# Swaps in a minibinder against an anti-sigma factor antagonist

Target, an anti-sigma factor antagonist from Acidimicrobiia (possibly one domain of it): MSCRGSPEVLGNITAQRRGSWVVVTASGELDLATVPALRSASNQALQLGDDQPRIAVNLTSVELIDSTCLGLLIGLRRKVKQRDGQLVVLTNERIDQILDATDTSSLFERSDTLPPFNDD

Starting design, a 71-residue minibinder: RDLEEEADELLERLEAFDMKWDAYYDAIDASSDDEDESASSGNASGGSAALLREIYEALNELFERILRARL

Predicted complex (target, then binder):
Amino acid sequence: MSCRGSPEVLGNITAQRRGSWVVVTASGELDLATVPALRSASNQALQLGDDQPRIAVNLTSVELIDSTCLGLLIGLRRKVKQRDGQLVVLTNERIDQILDATDTSSLFERSDTLPPFNDD
Amino acid sequence: RDLEEEADELLERLEAFDMKWDAYYDAIDASSDDEDESASSGNASGGSAALLREIYEALNELFERILRARL
Repeated sequence: MSCRGSPEVLGNITAQRRGSWVVVTASGELDLATVPALRSASNQALQLGDDQPRIAVNLTSVELIDSTCLGLLIGLRRKVKQRDGQLVVLTNERIDQILDATDTSSLFERSDTLPPFNDD
Repeated sequence: RDLEEEADELLERLEAFDMKWDAYYDAIDASSDDEDESASSGNASGGSAALLREIYEALNELFERILRARL
């Protein structure tokens, strides 16, 4: 019984529980073509999380995000906050520039590093 | 006309798009388990999809204009 190489074979977006957090990891370009994958991973993260979900969206390997994917992130933030959870977005310089240019940076708690997990 | 005003407009439109997108998927998700084909024929889906497409086009145009101006 052989393992696949990677759990995100179909997309470049996965959701994985790590401690008390669920980490949504994306890479490459997030645009209209990846909307179904981003939406699916976001819904999966909401299902994997507890009643007050803690979700980290890791965009550090993302080269491009467009308006549709940004809107999906805003939607995820709303769903998390409705459950009194927490959303953190891990960004790189390019993503930071886009969030700043669109005046959406204040909507998100941003970090260069993964949030502190439970147990340490 | 001002870039600050356009960025404020983008934020409002992103929030509006998020609310409509969220409502669209909540409706599909809430009814998909019990949903039969007779009651939820594509009228609501068809209308909502067309509206989301129009919002997407306007939103993407504004988004790209702001990025071009600020980046």

The site on the target is mostly helical. It includes nonpolar Leu32, Val35, Leu70, Ile74 and Ile98, small polar Ser67, Thr68 and Thr102, basic Arg39, Arg78 and Lys79, and the loop residues Asp66 and Asp103. The binder faces it with helices 1 and 3.

All structures and binding changes here are computed, not measured at the bench. Each trial swaps binder residues in the working design, the best so far.

## Trial 1: aspartate 18 to tyrosine, leucine 59 to isoleucine, phenylalanine 63 to leucine

These swaps probably impair binding and are dropped. In helix 1, binder Asp18 forms a salt bridge with target Arg78, which tyrosine cannot replace. In helix 3, Leu59 touches target Ser67, and Phe63 spans target Asp66, Ser67, Ile98 and Thr102. Lost charge or reshaped packing could be responsible, but the variant has no reliable pose to inspect.

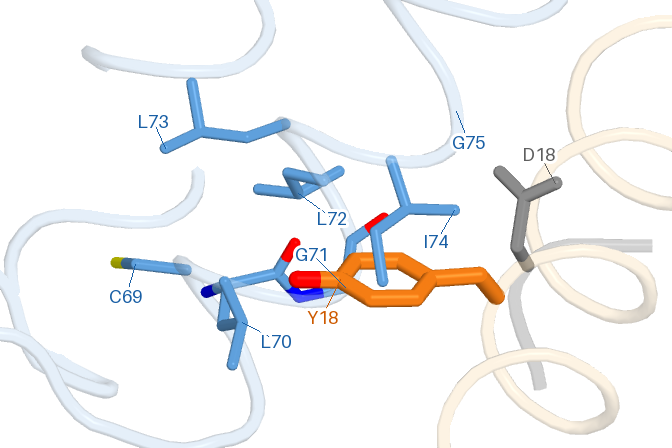
Aspartate 18 to tyrosine, overlaid on the earlier pose near target Gly71, Ile74 and Gly75, with the old side chain gray, the new one orange and target residues blue. Each close-up shows one of several predicted models, with close polar atoms joined by dashes; a bond that most other predictions lack is treated as absent in the text.

## Trial 2: glutamate 15 to arginine

Next to the working design, this variant is predicted to bind about equally well, and it is not kept. Binder Glu15 only grazes target Arg78, and arginine only grazes target Leu107. Such marginal contact may explain why reversing the charge matters little.

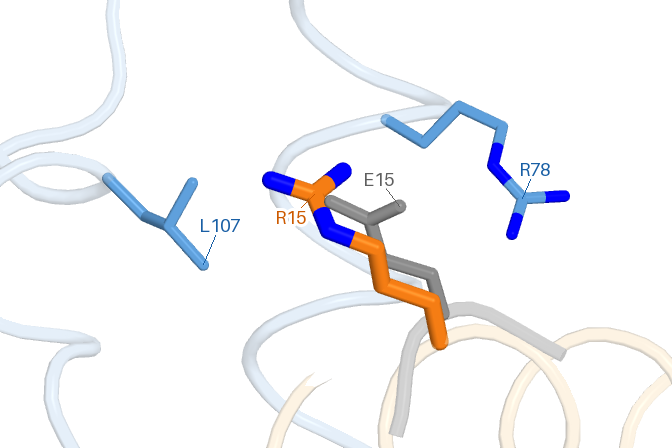
Glutamate 15 to arginine, with target Arg78 and Leu107.

## Trial 3: alanine 7 to leucine, tryptophan 21 to tyrosine

Owing to these helix 1 swaps, the modelled complex strengthens, and both are kept. Binder Ala7 touches target Asp103, while the longer leucine also reaches Thr102. Tyr21 keeps tryptophan's contact with target Val35 and adds Arg39. Binder Asp8 also no longer sits near the like-charged target Asp103, though Asn60 loses its hydrogen bond to target Ser67. Broader packing and less repulsion may both help, but neither swap is tested alone.

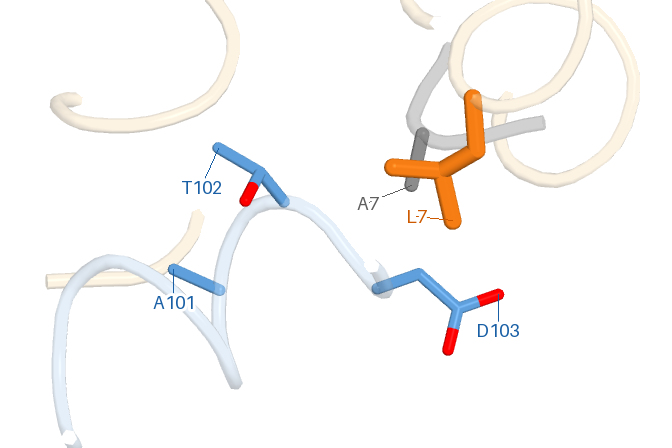
Alanine 7 to leucine, with target Ala101, Thr102 and Asp103.

## Trial 4: leucine 14 to methionine, phenylalanine 17 to methionine

When these swaps are introduced, the predicted complex is tighter, and it becomes the working design. In helix 1, Met14 retains leucine's contacts with target Ser67 and Leu70 but not Gly71 or Ile74. Met17 gives up phenylalanine's contact with target Thr68. Meanwhile, binder Tyr21 moves from target Val35 to Leu32 and Thr68, and Tyr25 reaches target Pro36. The swapped residues themselves touch less, so any benefit may come from this repacking.

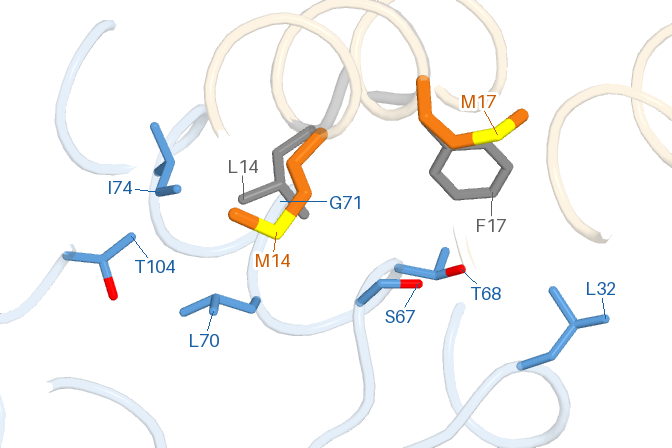
Leucine 14 and phenylalanine 17 to methionine, near target Ser67, Thr68, Leu70 and Ile74.

## Trial 5: methionine 14 to arginine, tyrosine 21 to glutamine, asparagine 60 to aspartate

These swaps probably impair binding severely and are discarded. Binder Met14 and Tyr21 cover target Leu70 and Leu32, respectively, while Asn60 in helix 3 brushes target Ser67. No dependable pose emerges. Placing charged or polar groups against leucines is a plausible cost.

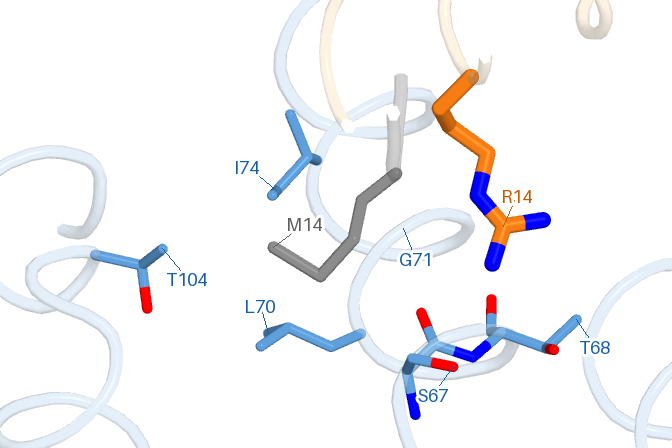
Methionine 14 to arginine, overlaid on the earlier pose near target Ser67, Leu70 and Ile74.

## Trial 6: aspartate 29 to histidine, asparagine 60 to glutamine

Next to the working design, this variant is expected to bind far worse, so it is set aside. Binder Asp29, in helix 1, pairs with target Arg39, whereas Asn60 hardly meets target Ser67. The new pose is uncertain, but losing the salt bridge may matter, since histidine has no negative charge.

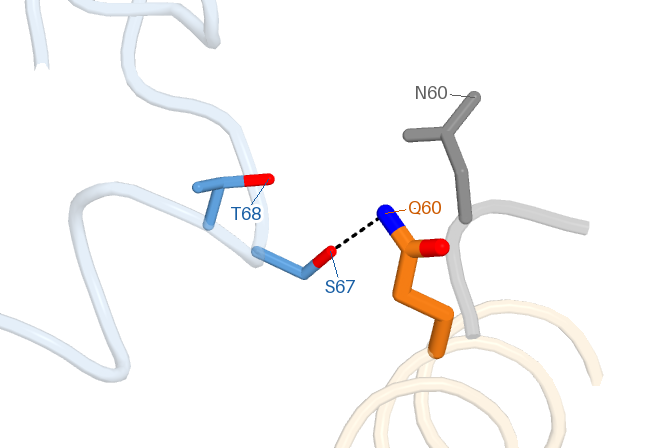
Asparagine 60 to glutamine, with target Ser67 and Thr68.

## Trial 7: glutamate 15 to tyrosine, arginine 70 to glycine

Owing to these swaps, the computed complex weakens sharply, and neither is kept. Binder Glu15 now rests against target Ile74. Arg70, in helix 3, lies against target Ala101 and hydrogen-bonds to its backbone. Glycine removes that side chain and tends to loosen helices, though without a trustworthy pose tyrosine cannot be cleared.

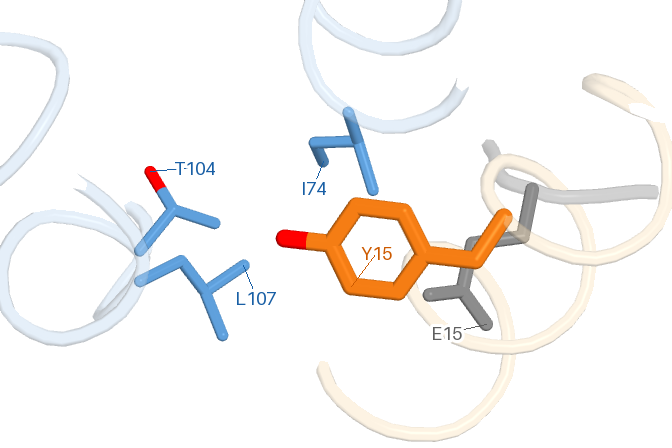
Glutamate 15 to tyrosine, overlaid on the earlier pose near target Ile74, Thr104 and Leu107.

## Trial 8: serine 45 to valine

When valine is introduced, predicted binding is essentially no different, and the working design stands. Neither residue makes lasting contact with the target from this binder loop.

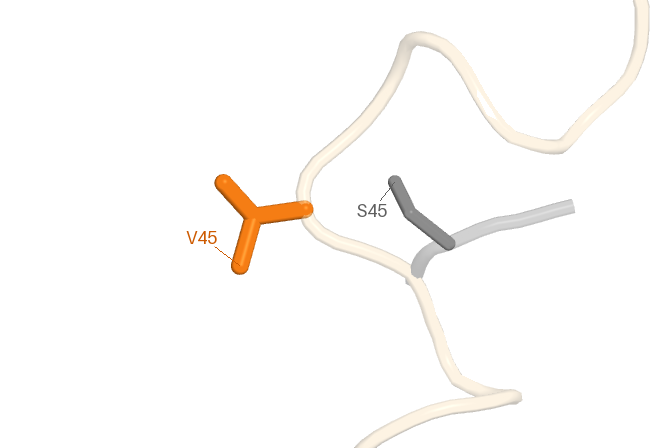
Serine 45 to valine, with the old binder overlaid on the new pose and no target residue near enough to draw.

## Trial 9: aspartate 2 to serine, methionine 17 to phenylalanine, asparagine 60 to glutamine

These swaps probably improve binding, and all are carried forward. Binder position 2 stays clear of the target. The restored Phe17 meets target Leu32 and Thr68, where methionine had no stable contact, and Tyr21 returns to target Val35. Gln60, one carbon longer than asparagine, turns a glancing contact with target Ser67 into a hydrogen bond. The credit cannot be divided, but glutamine's presence here points toward histidine 29 as the problem in trial 6.

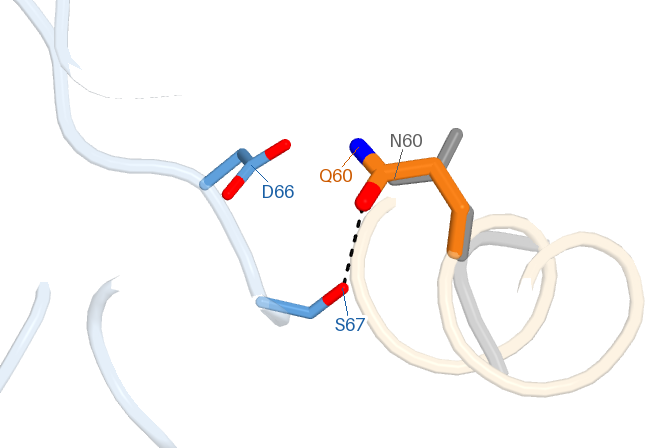
Asparagine 60 to glutamine, with target Asp66 and Ser67.

## Trial 10: leucine 67 to tyrosine, arginine 70 to lysine

Next to the working design, this helix 3 variant is predicted to bind much worse and is dropped. Binder Leu67 skims target Ile98, Ala101 and Thr102, while Arg70 bonds to the backbone of Ala101. The variant cannot be placed reliably. Tyrosine may crowd the patch, or lysine, despite keeping the charge, may lack arginine's reach and bonding geometry.

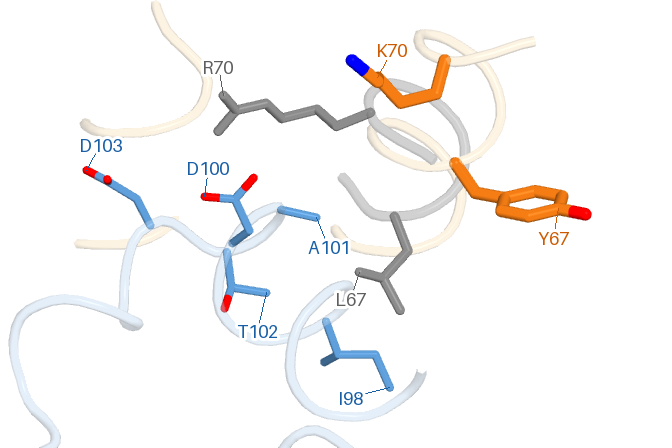
Leucine 67 to tyrosine and arginine 70 to lysine, overlaid on the earlier pose near target Ile98, Ala101 and Thr102.

## Trial 11: phenylalanine 17 to tryptophan, tyrosine 56 to alanine, leucine 59 to methionine

Owing to these swaps, the modelled complex weakens greatly, and they are discarded. Binder Phe17 and Tyr56 converge on target Leu32 and Thr68 from separate helices, with Leu59 against target Ser67. Enlarging one ring and deleting the other may spoil that fit, although no firm pose confirms it.

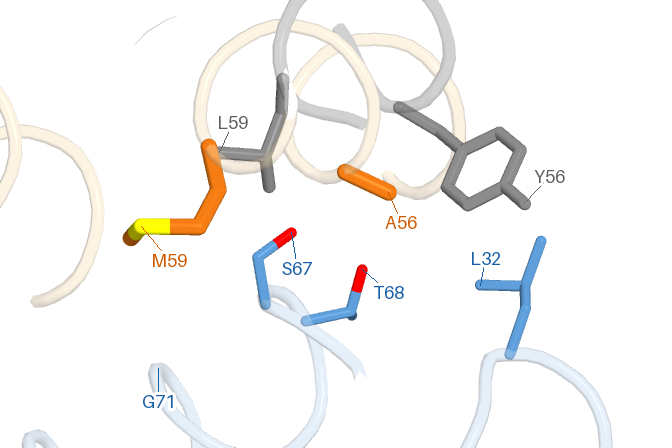
Tyrosine 56 to alanine and leucine 59 to methionine, near target Leu32, Ser67 and Thr68.

## Trial 12: aspartate 18 to phenylalanine, tyrosine 21 to arginine, tyrosine 56 to glutamate

When these swaps are introduced, the predicted complex is far weaker, and none is kept. Binder Phe18 spreads over target Ser67, Leu70, Gly71 and Ile74 but forfeits aspartate's salt bridge, by now with target Arg39. Arg21 leaves the target's Val35 patch to bond with its Thr68 backbone. Glu56 scarcely reaches the surface tyrosine covered. The whole binder shifts, and Leu7 and Leu10 lose target Thr102, so the new contacts seem to come at the expense of the overall fit.

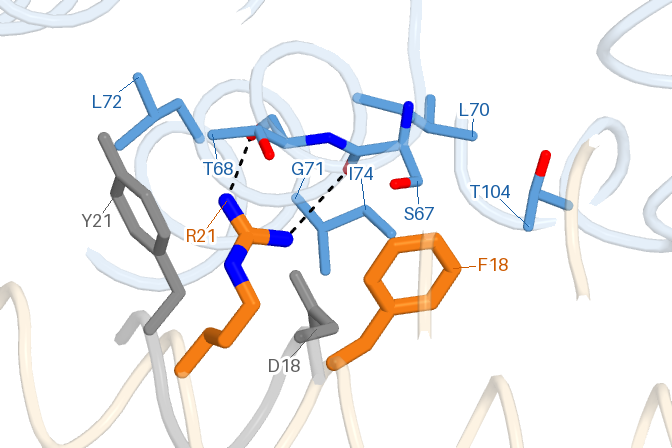
Aspartate 18 to phenylalanine and tyrosine 21 to arginine near target Thr68, Leu70, Gly71 and Ile74, with the old binder overlaid on the new pose.

## Trial 13: methionine 14 to glutamine, phenylalanine 17 to isoleucine, tyrosine 56 to phenylalanine

These swaps probably impair binding heavily and are not kept. Binder Met14 covers target Ser67, Leu70 and Gly71, while both rings meet target Leu32 and Thr68. The variant's pose is unresolved. As in trial 5, a polar group beside target Leu70 is one suspect, and branched isoleucine may also fit poorly.

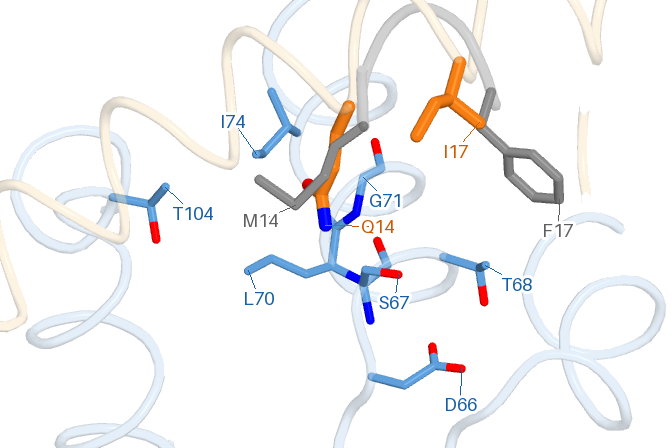
Methionine 14 to glutamine and phenylalanine 17 to isoleucine, overlaid on the earlier pose near target Ser67, Thr68 and Leu70.

## Trial 14: leucine 7 to histidine, tyrosine 56 to phenylalanine

Next to the working design, this variant is expected to bind worse, so it is dropped. Binder Phe56 preserves tyrosine's packing, and His7 preserves leucine's contacts with target Thr102 and Asp103. His7 also hydrogen-bonds to the backbone of target Ala101, while binder Arg70 loses its bond there. The two may compete, though the missing tyrosine hydroxyl could also count.

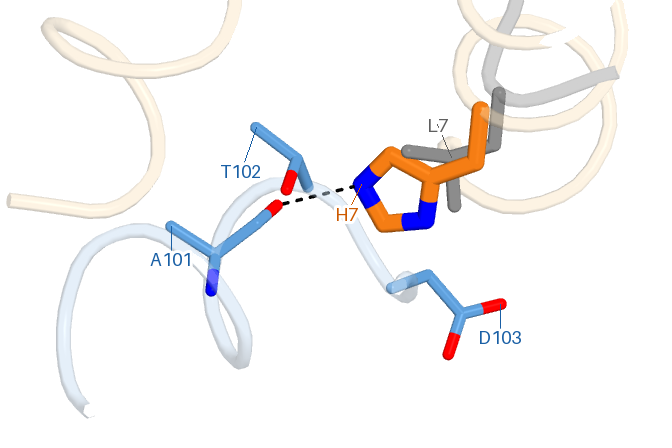
Leucine 7 to histidine, with target Ala101, Thr102 and Asp103.

## Trial 15: phenylalanine 63 to methionine

Owing to this single swap, the computed complex weakens drastically, and phenylalanine stays. Its ring reaches target Asp66, Ser67, Ile98 and Thr102 at once, whereas the methionine variant finds no convincing pose. A broad, rigid ring seems necessary, which also fits the result with leucine in trial 1.

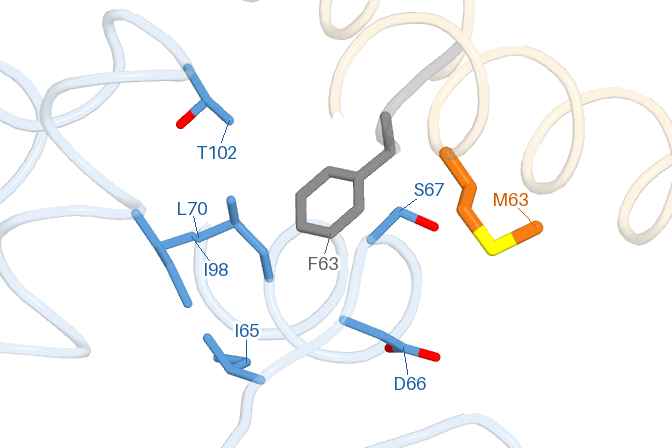
Phenylalanine 63 to methionine, overlaid on the earlier pose near target Asp66, Ser67, Ile98 and Thr102.

## Trial 16: tyrosine 21 to methionine

When methionine is introduced, the predicted complex is tighter, and the swap is kept. Binder Tyr21 lies against target Val35, Pro36 and Arg39, while Met21 only brushes Leu32 and Val35. Binder Tyr25 takes over Pro36. A slimmer side chain may let its neighbor settle, but the contacts do not fully explain the gain.

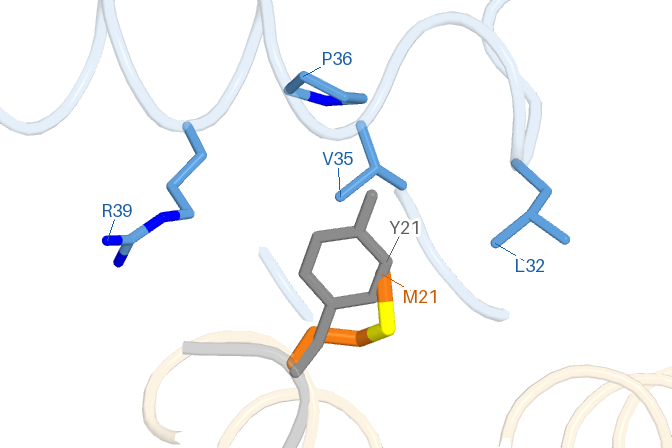
Tyrosine 21 to methionine, with target Leu32, Val35, Pro36 and Arg39.

## Trial 17: methionine 21 to tyrosine, glutamate 54 to arginine

These swaps probably impair binding and are discarded. Binder Tyr21 regains target Val35 and Arg39, while position 54 in helix 3 stays off the target with either residue. Trial 16 suggests tyrosine is the main cost, despite its fuller contact.

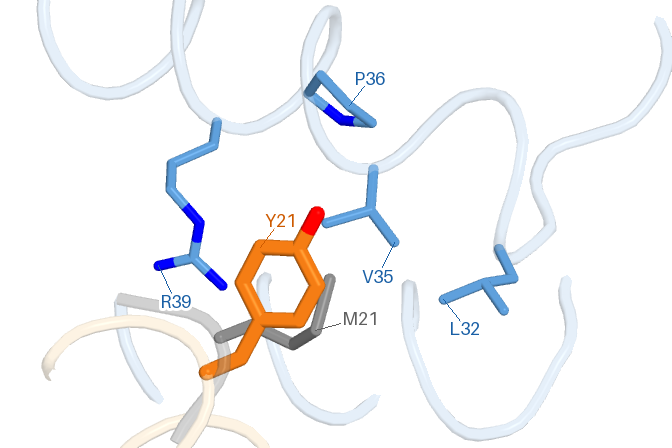
Methionine 21 to tyrosine, with target Leu32, Val35, Pro36 and Arg39.

## The final design

The best design comes from trial 16 and differs from the start at Ser2, Leu7, Met14, Met21 and Gln60. It is predicted to bind far better, with a confidently modelled interface.

Final sequence: RSLEEELDELLERMEAFDMKMDAYYDAIDASSDDEDESASSGNASGGSAALLREIYEALQELFERILRARL

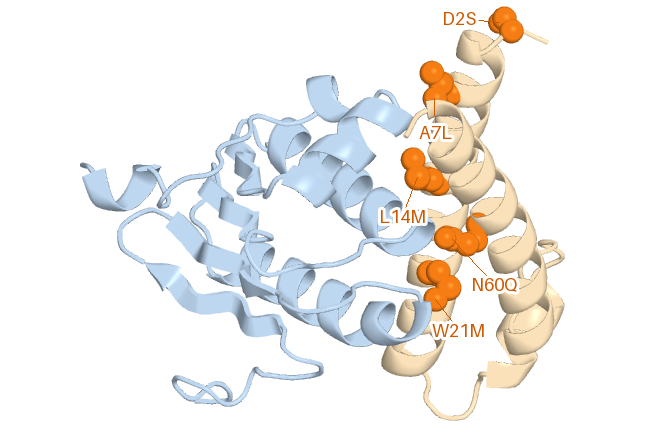
The whole final complex, with the target pale blue, the binder pale orange and side chains that differ from the start as orange spheres.

## What this target wants

The predictions favor an aromatic center: binder Phe63 between target Ser67 and Ile98, with Phe17 and Tyr56 over target Thr68. Around it they favor nonpolar Leu7 by target Thr102, Met14 on target Leu70, and methionine over tyrosine at binder position 21. Only the preferences at 63 and 21 rest on single swaps.

The favored polar contacts are binder Gln60 to target Ser67 and binder Arg70 to the backbone of target Ala101. Binder Asp22, Asp26 and Asp29 pair with target Arg39, and Asp22 also with Lys79.

Predicted binding falls in variants that remove the ring at binder position 56 or 63, put polar side chains at 14, or replace Asp18, Asp29 or Arg70. Most of these changes come in combinations, so they are cautions rather than isolated causes.